A minibinder against an actinomycete haloacid dehalogenase

A tryptophan near the end of the target chain, with a methionine next to it, marked the site on this haloacid dehalogenase from Actinomycetes. The binder had 71 residues in three helices. Every structure here was modelled, and every binding outcome is a prediction from those models, not a measurement.

Target sequence: MVFDIDGVLVDTREIVRRAYAEVGVELPDHLWGTTWRNWLPPLCGGDLLRAQVVHDRKTRSHLDLLSRTRVTTLAGAEAARELHSRGWTVKFITSGTREVVQRTLHSADPSLNGFLAGTDLDSTGKRKALEEISPAGGVYVDDNYDLGVKVTGGSTWKLVHFHGQAETELIKEIGAVWMS

Starting binder sequence: SEETRKELEEAKKEVRELMKKHPDFEVFLFLFDMLYIADKLLDAGDEKGARKALAIIRGVVKIVRAKLESQ

Backbone model:
Amino acid sequence: MVFDIDGVLVDTREIVRRAYAEVGVELPDHLWGTTWRNWLPPLCGGDLLRAQVVHDRKTRSHLDLLSRTRVTTLAGAEAARELHSRGWTVKFITSGTREVVQRTLHSADPSLNGFLAGTDLDSTGKRKALEEISPAGGVYVDDNYDLGVKVTGGSTWKLVHFHGQAETELIKEIGAVWMS
Amino acid sequence: SEETRKELEEAKKEVRELMKKHPDFEVFLFLFDMLYIADKLLDAGDEKGARKALAIIRGVVKIVRAKLESQ
């Protein structure tokens, strides 16, 4: 089983939005869960160096917010822990920046850091990570349905869309999809 | 073996059909765990272990199905 992090394990939409807002960037809802490398450079006139500077400033703002804000876990975290405790292989992958992701998980529940298998991944990178974790396939959980379809489509991996369902419903959906 | 792999797929189908009757969550988790164990044992080439796990799954499905139908 592989889980996305933001919006699945941890409730981070508001803190991410605020971190960008503090550096003058408005993150569109439809880009939630995508790598900044895909959408921030166009906003900087295609200037990759400028986009990197903006993202570095956002990262500093984000880390400061994390030092002052508790990160709440979501039902995805409970499902991941439950499945792992029962002997399932559990890994986490993300488009998020390594330092931010590690700090976020540490703030929410430090034990979650042990499952981190990939950071800074775009949709192609996420698909490669899934195939490296298991060429035979598995279940991938993501709160961004369109991105999840892009990551899993045409592969041995199957998507479960997390939309805020309770832990028991999420585990049932994971099981049903895995059995199909 | 191909035959044991086919038995695993049939067991998955049986459990999916049982889930339509809304068994207890703990029963679901047990069957889900046992299917995963059987799958991993097959991947490791442990045919005897996988067949034992499948036998347990089939036995539990029969018991649970009978209980649900009597309600």

The site comprised the target's C-terminal helix, from T168 to M179, with S180 after it and the stretch from R86 to T89 alongside. The binder's second helix made most of the contacts, while K12, V15 and R16 on its first helix met the target's chain end. Each mutant was built on the current lead, initially the starting design.

The first mutant was F28E/F32N. Binder F28 had lain against target I171, K172, G175 and M179, and F32 against M1, W88, I174, G175, W178 and M179. Carrying these mutations, the binder was predicted to be far weaker than the current lead. No reliable pose emerged. Polar groups probably could not repay the cost of shedding water on this largely nonpolar surface, though neither mutation was tested alone.

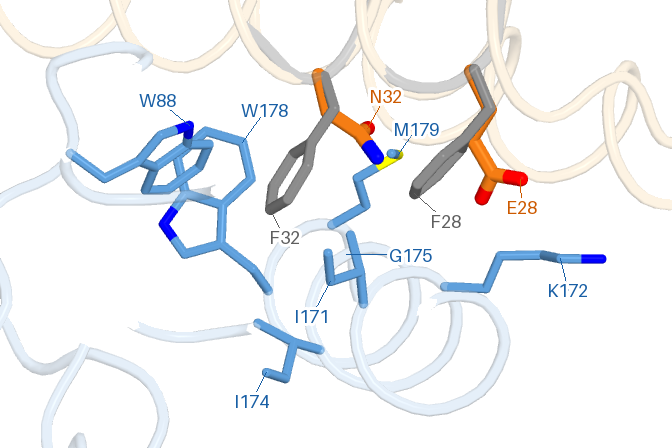
F28E/F32N laid onto the earlier pose near target W88, G175, W178 and M179, with old side chains gray, new ones orange and target residues blue. Only one of the repeated predictions is pictured each time, with dashes for its possible hydrogen bonds; a bond that most other predictions lack is treated as absent in the text.

R16A/F32L shortened the same phenylalanine along with binder R16, which had touched target M179 and S180. The prediction was essentially no change from the current lead, and the pair was not kept. A16 reached only M179. L32 retained W88, G175, W178 and M179 but gave up M1 and I174, while binder F28 lost I171. A smaller hydrophobic side chain apparently covered enough of the patch.

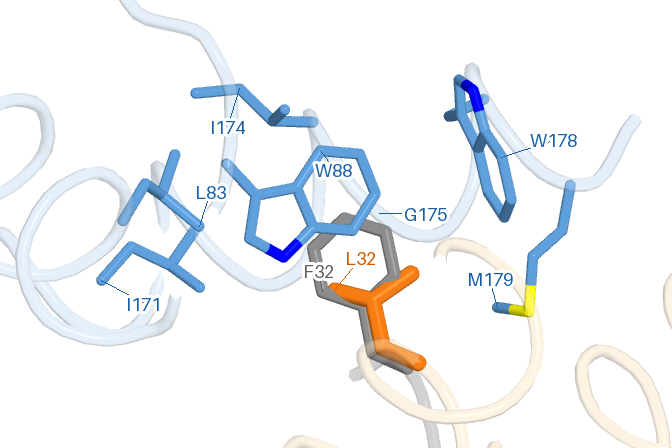
F32L beside target W88, G175, W178 and M179.

In L29Q/Y36Q, binder L29 had rested on target R86, while Y36 had packed against W88 and W178 and hydrogen-bonded to T89, including its backbone. Relative to the current lead, this mutant probably bound far worse. It could not be placed with confidence. Glutamine can form hydrogen bonds but lacks a ring to set against tryptophans, a plausible cost that could not be separated from losing the leucine.

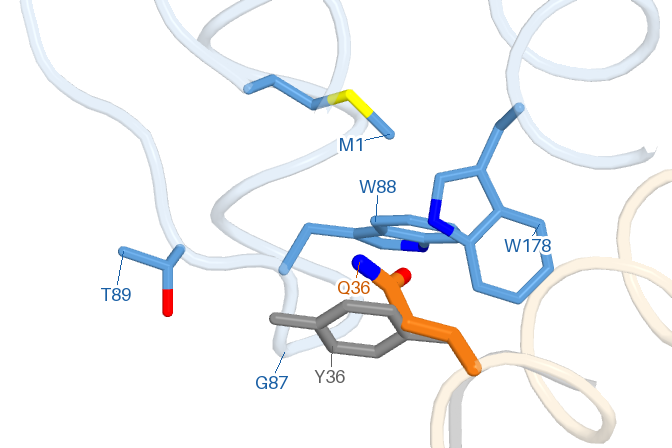
Y36Q laid onto the earlier pose near target W88, T89 and W178.

P23D/F32L paired the leucine substitution at the tryptophan patch with a mutation of P23, a binder loop residue without steady target contact. This mutant was computed to bind more strongly and became the current lead. D23 formed a salt bridge with target K172, L32 packed as in the earlier leucine mutant, and binder Y36 lost a hydrogen bond to T89. Since F32L had brought no gain alongside R16A, the new charge pair was the likelier source, although P23D was never isolated.

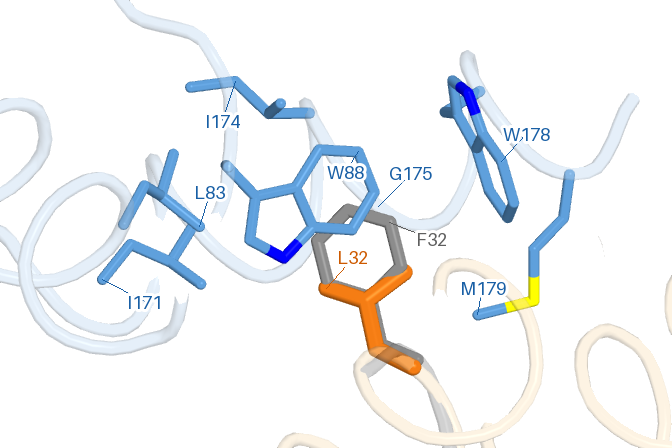
F32L with target W88, G175, W178 and M179 around it.

K13R/R16N altered the binder's first helix. K13 had made no lasting contact, while R16 had touched target M179 and S180 and, in this lead, hydrogen-bonded to the M179 backbone. With both mutations the binder was probably stronger, and it took over as the current lead. N16 hydrogen-bonded to the backbone of A176 and packed against A176 and M179. R13 only grazed M179, and binder Y36 regained its bond to T89. The short amide seemed well matched to the end of the target helix, where backbone carbonyls often lack partners, but the credit belonged to the pair.

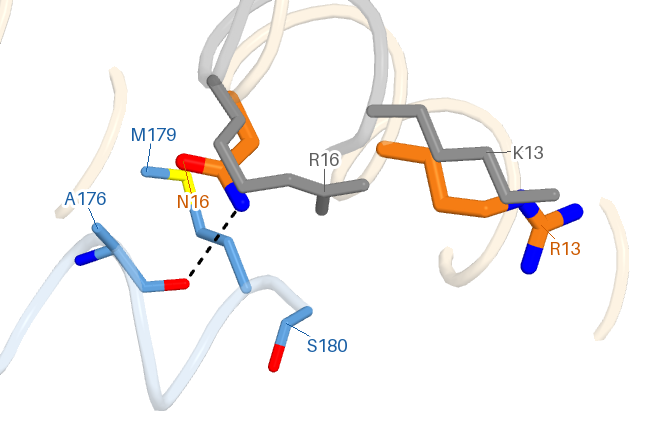
K13R/R16N near target A176, M179 and S180.

N16A/D39E removed that amide from beside target A176 and lengthened binder D39, which had leaned on W178. The modelled result was a regression from the current lead. A16 touched only M179, E39 scarcely reached W178, and binder L32 lost M179. Either the missing hydrogen bond or the looser contact with the tryptophan could have been responsible.

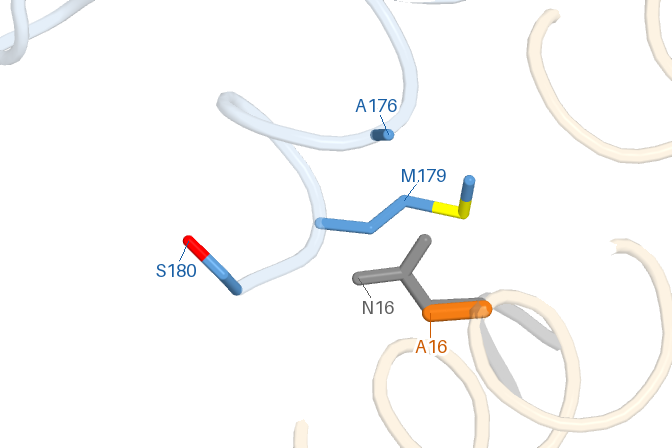
N16A near target A176, M179 and S180.

N16A/V61A made the same mutation opposite target A176, together with one at V61, a third-helix binder residue with no steady target contact. Against the current lead, it was expected to bind worse. The A176 contacts disappeared again, as did the packing of L32 on M179, and A61 stayed clear of the target. The repeated pattern suggested that asparagine mattered, though V61A might also have disturbed the binder's own packing.

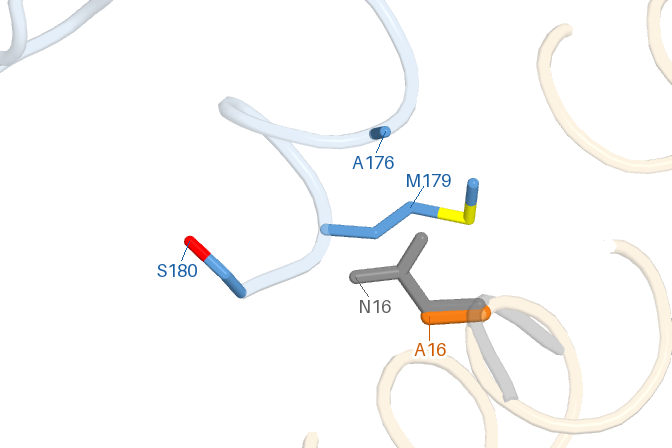
N16A facing target A176, M179 and S180.

In D33A/I63V, binder D33 had formed a salt bridge with target R86 and a hydrogen bond with W88, whereas I63 had no regular contact. The mutant was predicted to bind about as strongly as the current lead and was not retained. A33 merely brushed R86 and W88, and V63 remained off the interface. However, binder E26 picked up a salt bridge with R86, and F28 regained I171. One acid may have stood in for another.

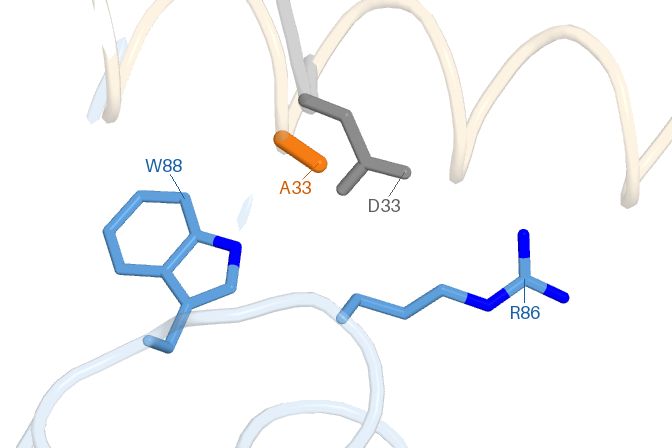
D33A near target R86 and W88.

K67E/S70A changed two residues of the binder's third helix, neither in steady contact with the target. Carrying them, the binder was probably no different from the current lead, which stayed in place. The new side chains found no partners either. Binder Y36 lost a hydrogen bond to target T89, evidently at little cost.

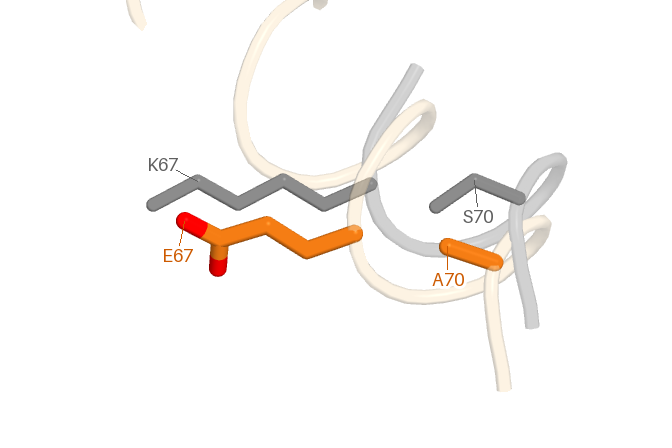
K67E/S70A, with no target residue close enough to be drawn.

N16A/F25D combined removal of the amide at target A176 with replacement of binder F25, which had covered T168, I171 and K172. The prediction was a large regression from the current lead. A16 kept only M179, and D25 made a salt bridge with K172 in place of the ring's packing. The drop exceeded those of the other N16A mutants, pointing to F25D. A charge pair seemingly could not replace nonpolar cover here, particularly with D23 already available to that lysine.

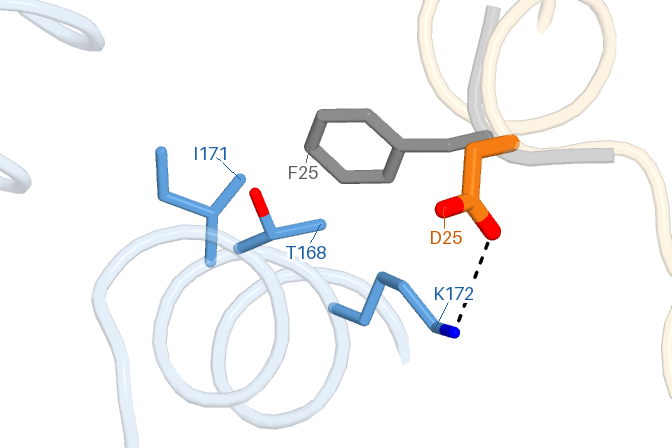
F25D near target T168, I171 and K172.

F25Y/L32W enlarged both the binder's ring on target T168, I171 and K172 and its leucine on W88, G175, W178 and M179. Relative to the current lead, it probably bound about the same, and it was not adopted. Y25 preserved the phenylalanine's contacts, while W32 added M1, L83 and I174. Meanwhile binder D33 lost its packing on R86 and its bond to W88, and Y36 lost its bond to the T89 backbone. The extra burial may have been offset by these neighbouring losses.

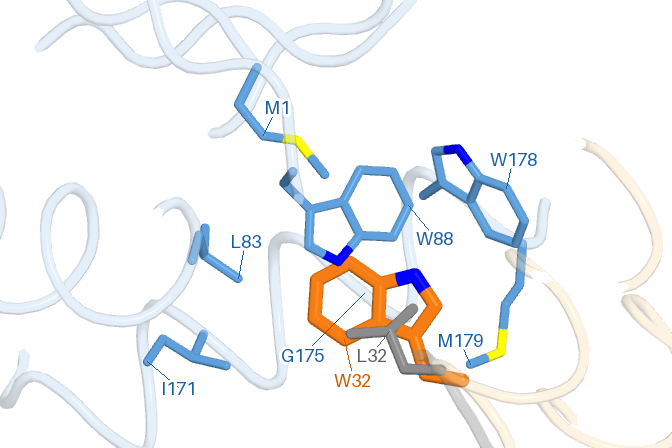
L32W among target M1, L83, W88, W178 and M179.

F25L/L32D revisited those binder positions, one facing target I171 and K172, the other W88 and W178. The mutant was computed to bind far less strongly than the current lead and had no dependable pose. A carboxylate among tryptophans and methionine was the likelier problem, echoing the mutant with asparagine there. The effect of leucine at 25 remained unresolved.

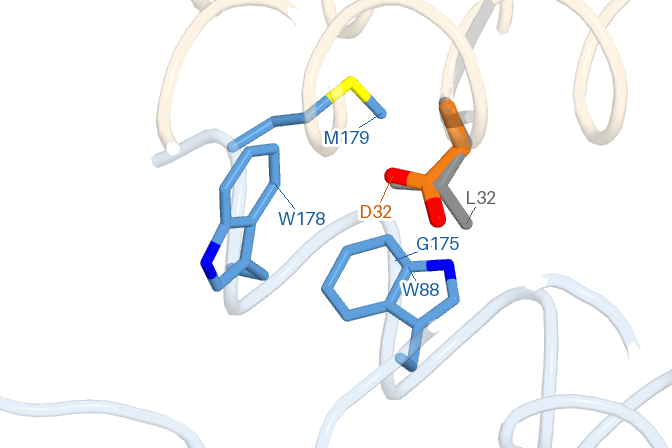
L32D laid onto the earlier pose near target W88, G175, W178 and M179.

F28S/L32Y replaced the binder's phenylalanine on target K172, G175 and M179 and the leucine on the adjoining tryptophans. This binder was probably far weaker than the current lead. The model did not settle on a convincing complex. Serine would leave the surface over G175 uncovered, and tyrosine might bury an unpaired hydroxyl. Size alone at 32 was an unlikely explanation, since tryptophan had fitted.

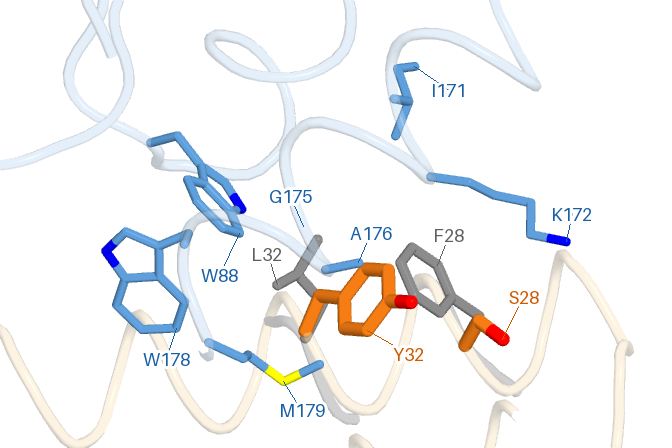
F28S/L32Y near target W88, K172, G175, W178 and M179.

F28Y/K40F added a hydroxyl to the ring over target G175 and replaced binder K40, which had just skimmed T89. The modelled outcome was a steep regression from the current lead. Y28 hydrogen-bonded to the backbones of K172 and A176 and still touched K172 and M179, but lost G175. F40 made no steady contact. Glycine lets a ring lie close against a helix, and the hydroxyl may have disrupted that fit despite its new bonds, although K40F could have contributed.

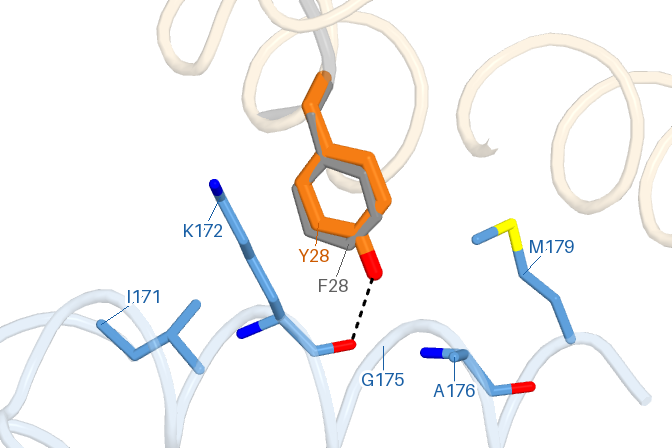
F28Y near target K172, G175, A176 and M179.

N16Q/L35W lengthened the binder's amide at target A176 and enlarged L35, which had sat against W178 and M179. Compared with the current lead, it was expected to bind far worse. With no trustworthy pose, there were no contacts to explain the result. Tryptophan may have crowded the site, or glutamine may have overshot the backbone.

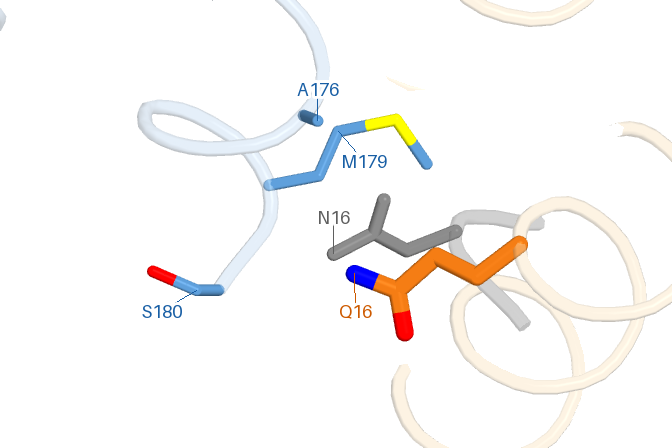
N16Q laid onto the earlier pose near target A176, M179 and S180.

N16K/S70R placed positive charges at binder N16, the partner of target A176, and at S70, which had no steady contact. The mutant was predicted to bind less strongly than the current lead. K16 touched M179 and hydrogen-bonded to S180 but left A176, and R70 found no partner. Binder L32 lost M179, and Y36 lost a bond to T89. Like the original arginine, lysine seemed to reach past the backbone site that asparagine had used.

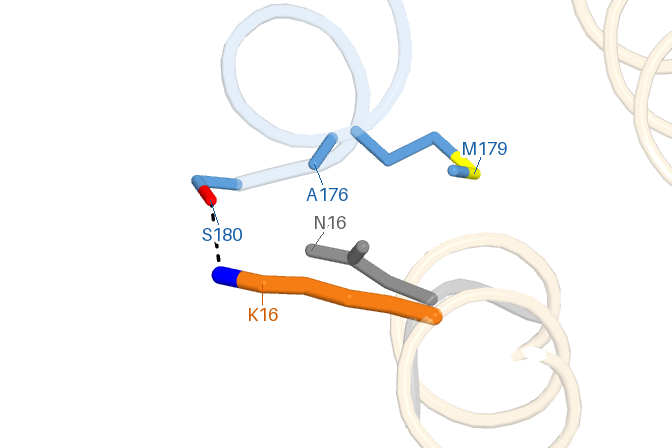
N16K near target A176, M179 and S180.

The best design overall carried K13R/R16N/P23D/F32L. It had a confidently modelled interface and was predicted to bind far better than the start.

Final binder sequence: SEETRKELEEAKREVNELMKKHDDFEVFLFLLDMLYIADKLLDAGDEKGARKALAIIRGVVKIVRAKLESQ

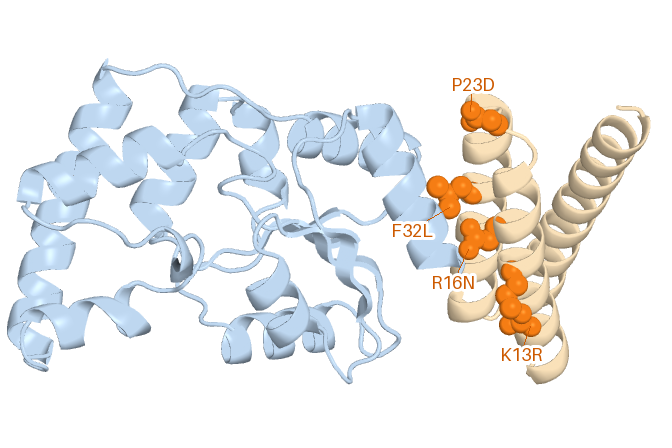
The final complex, with the target pale blue, the binder pale orange and side chains that differ from the start as orange spheres.

The predictions favored a hydrophobic face on the binder's second helix: an aromatic ring at 25 over target T168, I171 and K172, phenylalanine at 28 over G175, and a nonpolar residue at 32 against W88, W178 and M179. Leucine, phenylalanine and tryptophan were all accommodated at 32. Binder L29, L35 and Y36 were best left in place, on the evidence of one paired mutant each. Around this core, the models preferred asparagine at 16 for the target's A176 backbone and aspartate at 23 for K172. An acid near R86 persisted, but it did not have to sit at 33.

The models disfavored mutants with aspartate at 25, polar or charged groups at 28 or 32, tyrosine included, and tryptophan at 35. Third-helix mutations brought no gain. Because every mutation came paired, these assignments remained inferences, but new polar bonds accompanied predicted gains at the rim and did not rescue mutants that lost central packing.